Side-chain substitutions in a minibinder against the KH-like domain of Der

The target is the KH-like domain of the GTPase Der from Polaromonas sp.

Target sequence: RKMSTPVLTRLLLEAVQFQQPQRSGMFRPKMRYAHQGGMNPPIIIIHGNSLEHVTEAYKRYLEGRFRKEFDLVGTPMRIQMKSSH

Starting minibinder sequence: MFEYEGENFESAEDAVRAIRRYKGDKKALKKIAKAIEKQAEKFNKSELIRIILAVLEAYDAGDEDLKKYLGKLFDKLWEVIDRIEEKAEAAANQ

All structures and binding outcomes described here are predicted by computation, and none is measured.

The first round examines three binder substitutions together: Lys27 to Arg, Phe74 to Val and Asp75 to His. Predicted binding is greatly enhanced, and this variant becomes the working design. In the binder's fourth helix, His75 exchanges a salt bridge to target Arg32 for a hydrogen bond and lies against target Arg32, Tyr33, Gly48 and Ser84. The smaller Val74 still touches target Tyr33, which binder Leu56 now also reaches. Position 27, in the second helix, has no lasting target contact either way. This round alone cannot apportion the gain.

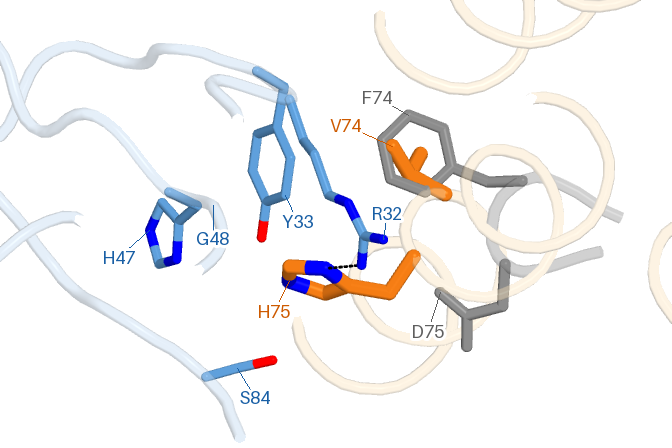
Asp75 to His and Phe74 to Val near target Arg32 and Tyr33, with old side chains in gray, new ones in orange and target residues in blue. These views use one predicted model apiece and draw its polar contacts as dashes; the text counts only contacts that most of the models share.

If we introduce Tyr59 to Gln and His75 to Tyr, we see far looser predicted binding, so the working design stands. Tyr59, in the third helix, ordinarily rests against target Thr5, Tyr33 and His35, but the variant cannot be placed reliably on the target. Losing that aromatic surface or enlarging residue 75 could be responsible.

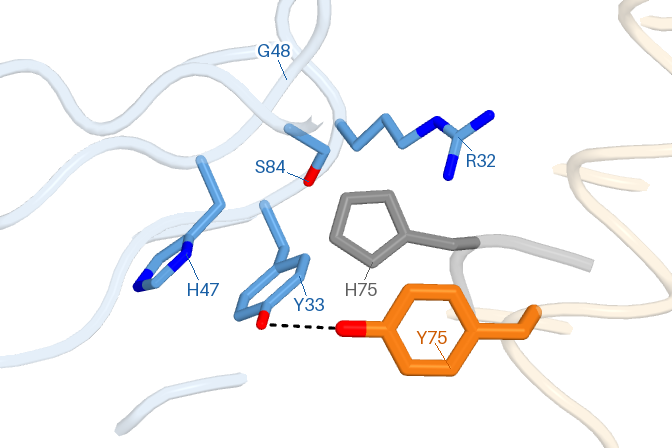
His75 to Tyr, with target Arg32, Tyr33, His47, Gly48 and Ser84.

The computed binding outcome for Leu56 to Trp, Val74 to Tyr and His75 to Phe, compared with the working design, is a large loss. All three original residues meet target Tyr33, and Leu56, in the third helix, also covers target Thr5, Pro6 and Thr9. Larger rings converging there may overcrowd the interface, although no dependable model of the complex emerges to show it.

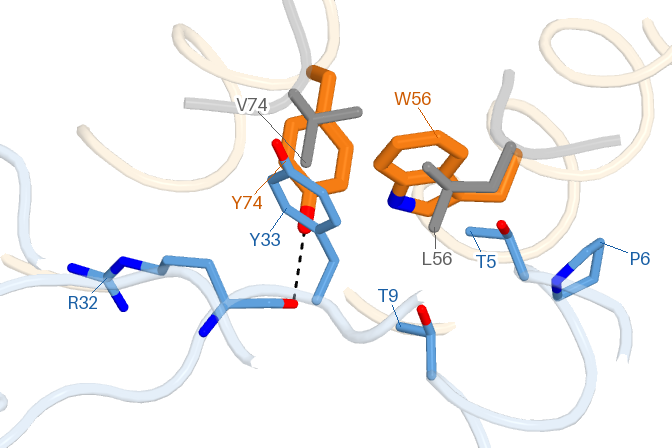
Leu56 to Trp and Val74 to Tyr, with target Thr5, Pro6, Thr9, Arg32 and Tyr33.

Against the working design, His75 to Asp likely ties on predicted binding, and histidine stays. Aspartate gives up the ring's broad packing but restores the salt bridge to target Arg32, apparently an even trade. Since this undoes part of the first round at no evident cost, that gain more probably comes from Val74, the other substitution at the interface.

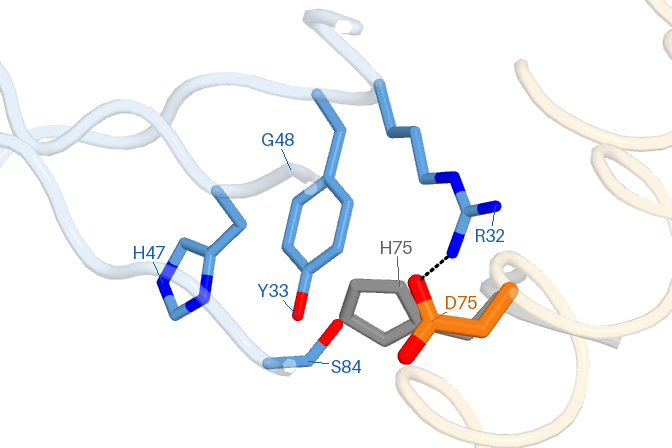
His75 to Asp, with target Arg32, Tyr33, His47, Gly48 and Ser84.

Applied to the working design, Glu79 to Asp favors modelled binding and is carried forward. Glutamate at this fourth-helix position only grazes target Arg32, whereas aspartate forms a salt bridge with it, and binder His75 adds a backbone hydrogen bond to the same arginine. The charge is unchanged, so the benefit presumably comes from a shorter, less flexible side chain placing its carboxylate better.

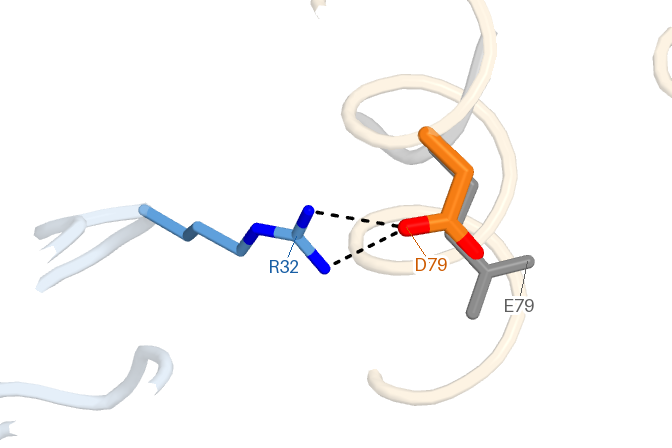
Glu79 to Asp, with target Arg32.

Here His75 to Glu, Trp78 to Phe and Asp79 to Glu are examined. Predicted binding is diminished, and none is kept. Glu75 holds only a hydrogen bond to target Ser84. Phe78 preserves the packing against target Leu13 and Arg32 but lacks the indole nitrogen that donates a hydrogen bond to that arginine's backbone, while Glu79 loses the salt bridge. Each substitution reduces engagement with target Arg32, though reversing the preceding round might alone explain the loss.

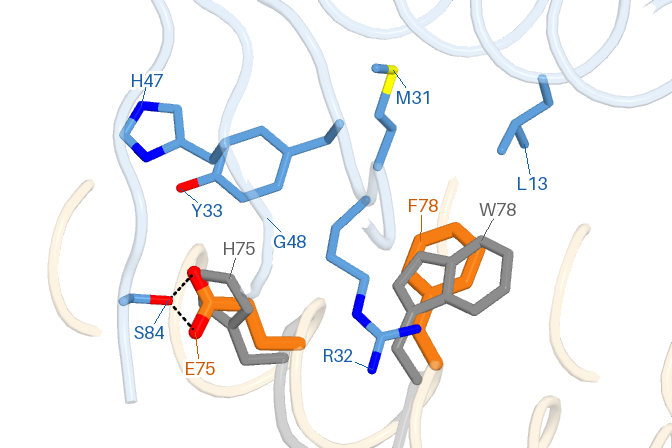
His75 to Glu and Trp78 to Phe, with target Leu13, Arg32, Tyr33 and Ser84.

If we introduce Val74 to Phe, His75 to Asp and Asp79 to Glu, the prediction is much looser binding, and the variant is set aside. The binder shifts on the target, and neither Asp75 nor Glu79 keeps a stable contact, although Phe74 still meets target Tyr33. The fourth-round variant differs only in having Val74 and retains its salt bridge from Asp75 to target Arg32. This suggests that the bulky phenylalanine keeps the helix from seating properly.

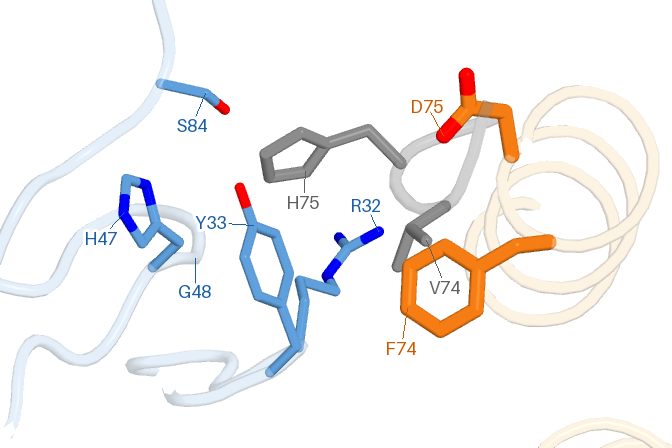
His75 to Asp and Val74 to Phe, with target Arg32, Tyr33, His47, Gly48 and Ser84.

The predicted binding outcome for Met1 to Gln and Leu29 to Ile, relative to the working design, is a slight gain, and both are adopted. Position 1 is at the binder's amino terminus and position 29 in its second helix. Neither engages the target consistently before or after, so the contacts leave this small effect unexplained.

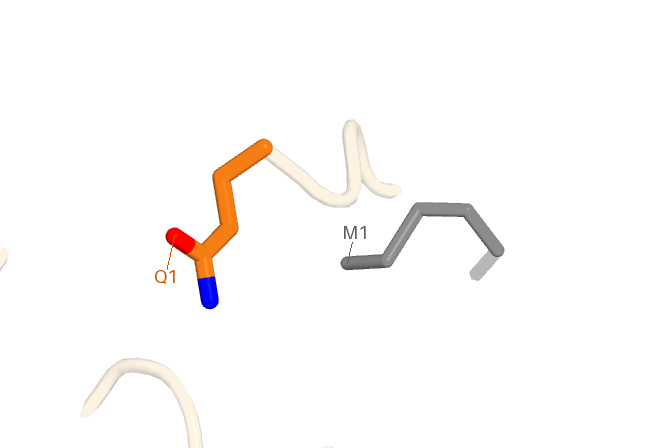
Met1 to Gln, with the earlier binder superposed on the new pose and no target residue near enough to draw.

Against the working design, the pairing of Asn8 to Glu with His75 to Asp is expected to tie on binding, and it is not retained. Residue 8 lies in a binder loop with no persistent target contact in either form. Asp75 again replaces the histidine's packing and hydrogen bonds with a salt bridge to target Arg32, and binder Tyr59 parts from target Tyr33 without evident net penalty.

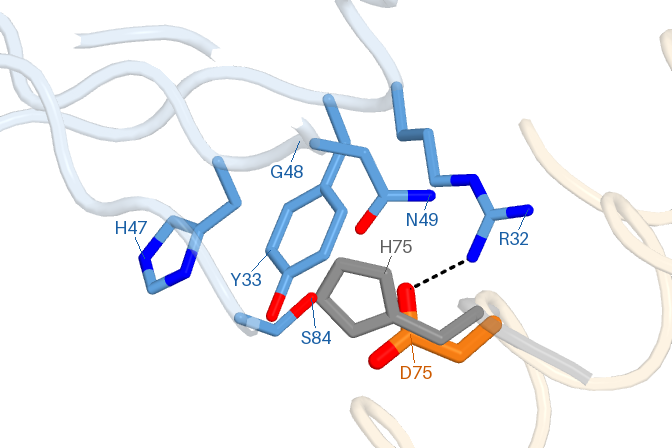
His75 to Asp, with target Arg32, Tyr33, His47, Gly48, Asn49 and Ser84.

Applied alone to the working design, His75 to Asp is neutral for computed binding, so histidine remains. Aspartate keeps the backbone hydrogen bond to target Arg32 and pairs with its charge. With binder Asp79 already bound to that arginine, a second carboxylate seems to serve about as well as the histidine ring.

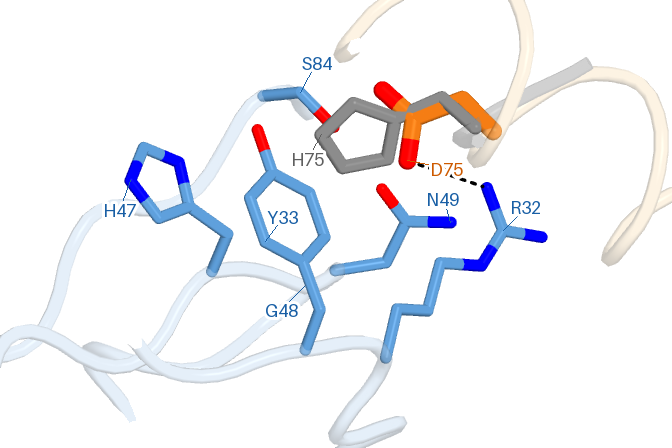
His75 to Asp, beside target Arg32, Tyr33, His47, Gly48, Asn49 and Ser84.

Here Lys87 to Arg is examined. Predicted binding is unaffected, and lysine is kept. The substitution conserves a positive charge late in the fourth helix, where neither side chain settles against the target.

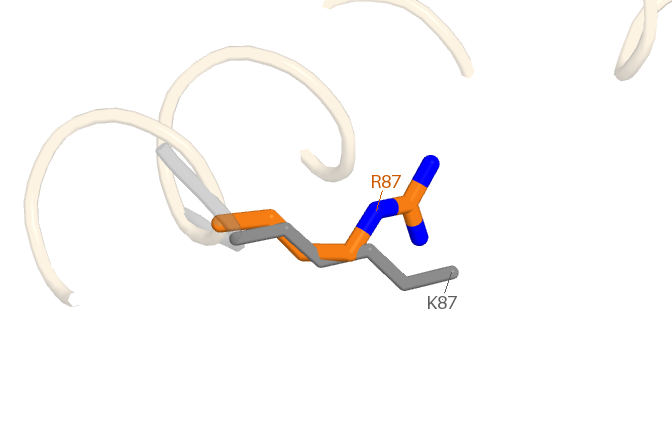
Lys87 to Arg, with no target residue close enough to show.

If we introduce Gly71 to Glu, His75 to Asp and Trp78 to Phe, modelled binding holds steady, leaving the working design unchanged. Glu71, in the fourth helix, leans on target Tyr33, which glycine scarcely reaches, and Asp75 bridges to target Arg32. Phe78 again keeps its packing but forfeits the hydrogen bond. Elsewhere, binder Ile49 meets target Leu13 and binder Glu89 pairs with target Arg28. These additions may offset a cost at position 78, so the tie does not establish that phenylalanine equals tryptophan.

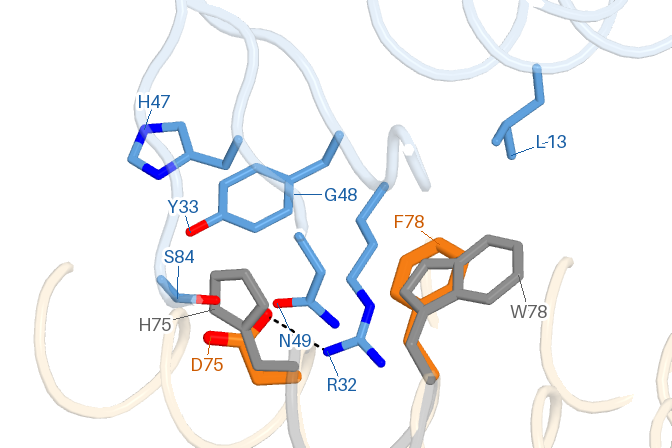
His75 to Asp and Trp78 to Phe, with target Leu13, Arg32, Tyr33 and His47.

The binding outcome predicted for Asp60 to Lys, set against the working design, is a large loss, and aspartate stays. From the third helix, Asp60 hydrogen-bonds to both the backbone and the side chain of target Thr5, at the start of a target helix. Lysine merely rests on target Ser4 and Pro6, and binder Tyr59 loses its hold on target Tyr33 and His35. The first turn of a helix exposes backbone amides that suit a carboxylate, which plausibly explains why a long, positive side chain fares so poorly despite new salt bridges from binder Glu89.

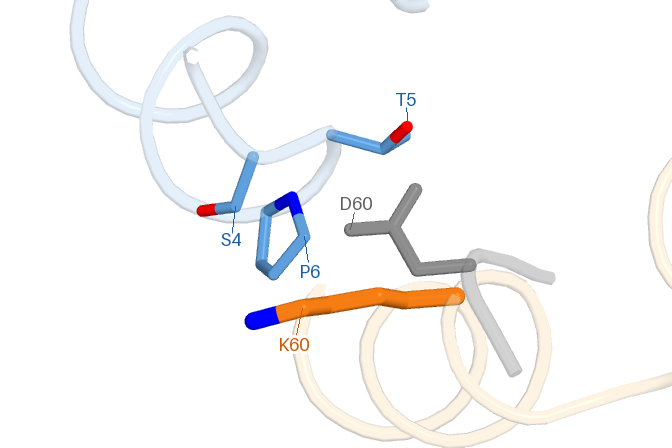
Asp60 to Lys, with target Ser4, Thr5 and Pro6.

Against the working design, Leu53 to Val together with His75 to Tyr likely ties on predicted binding, and neither is adopted. In the third helix, residue 53 trades target Pro6 and Thr9 for Arg10. Tyr75 loses the hydrogen bonds to target Arg32 but keeps the broad packing, extends to target Asn49 and hydrogen-bonds to the backbone of target Gly48. Its tolerance here points toward Tyr59 to Gln as the cause of the second round's loss, although the backgrounds differ.

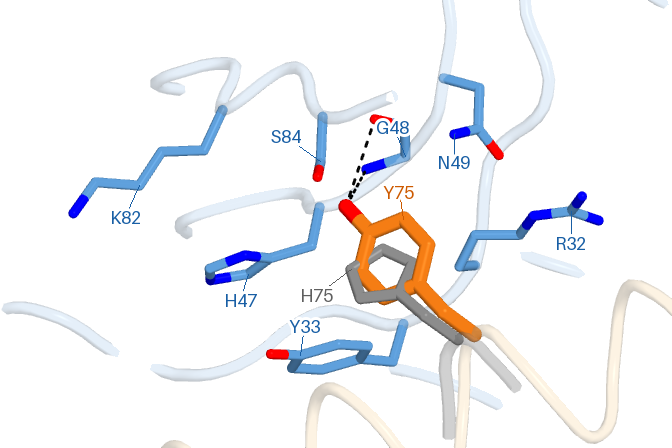
His75 to Tyr, with target Arg32, Tyr33, His47, Gly48, Asn49 and Ser84.

Applied to the working design, Asp79 to Tyr disfavors predicted binding and is discarded. The uncharged ring cannot form the salt bridge to target Arg32 and finds no other stable partner. Binder His75 also loses its hydrogen bonds to that arginine, suggesting, as in the fifth round, that Asp79 supports the neighboring contacts.

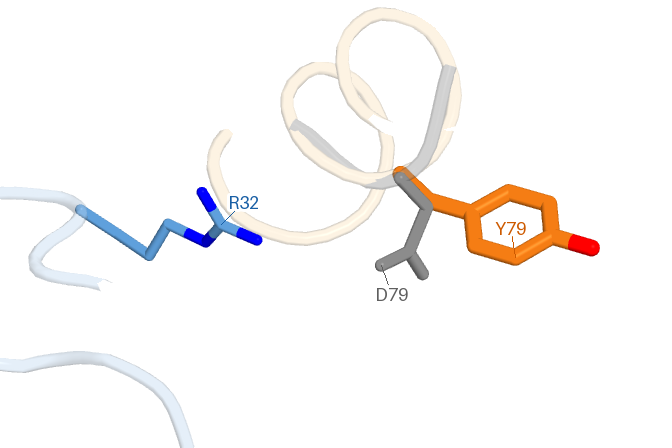
Asp79 to Tyr, with target Arg32.

Here Trp78 to Tyr is examined. Computed binding is slightly diminished, so tryptophan is retained. Tyrosine still touches target Arg32 and hydrogen-bonds to its backbone but no longer covers target Leu13, which binder Ile49 now contacts. Binder Leu53 and His75 also shed some packing. Tryptophan's modest advantage may lie in combining the hydrogen bond that tyrosine keeps with the nonpolar contact that phenylalanine keeps.

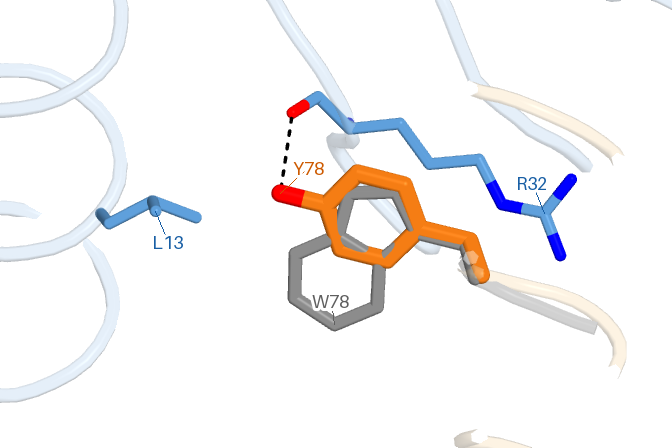
Trp78 to Tyr, with target Leu13 and Arg32.

The best design overall is the working design reached in the eighth round, with a confidently modelled interface and far better predicted binding than the start. It carries Met1 to Gln, Lys27 to Arg, Leu29 to Ile, Phe74 to Val, Asp75 to His and Glu79 to Asp.

Final sequence: QFEYEGENFESAEDAVRAIRRYKGDKRAIKKIAKAIEKQAEKFNKSELIRIILAVLEAYDAGDEDLKKYLGKLVHKLWDVIDRIEEKAEAAANQ

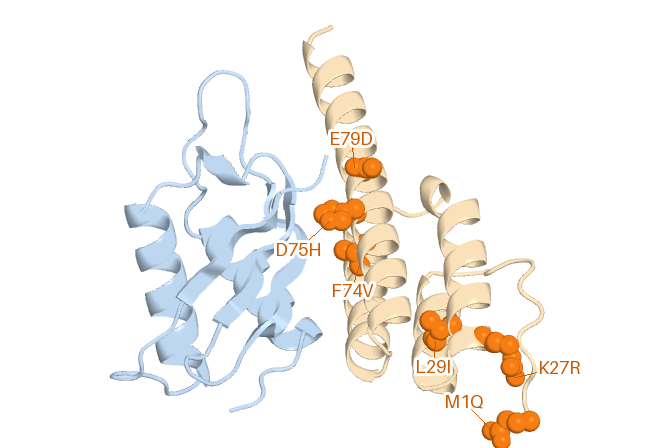
The whole final complex, with the target in pale blue, the binder in pale orange and side chains that differ from the start as orange spheres.

The predictions favor a binder whose fourth helix surrounds target Arg32. Position 79 is best served by aspartate, ahead of the longer glutamate or uncharged tyrosine, while binder Asp82, never varied, pairs with target Lys30 and Arg32. Position 78 mildly prefers tryptophan, which both packs and donates a hydrogen bond. Position 75 is permissive despite its extensive contacts, accepting histidine, aspartate and, alongside Val53, tyrosine. Position 74, facing target Tyr33, appears to need a compact nonpolar side chain such as valine.

On the third helix, the predictions favor Asp60 as a hydrogen-bond acceptor for target Thr5 and, on the less direct evidence of combined substitutions, leucine at 56 and tyrosine at 59 to span the target's helix and its strand at Tyr33. Substitutions outside the interface matter little where tested apart from others. The changes to avoid are lysine at 60, loss of the short carboxylate at 79 and, probably, removal of the ring at 59 or addition of bulky aromatics at 56 and 74.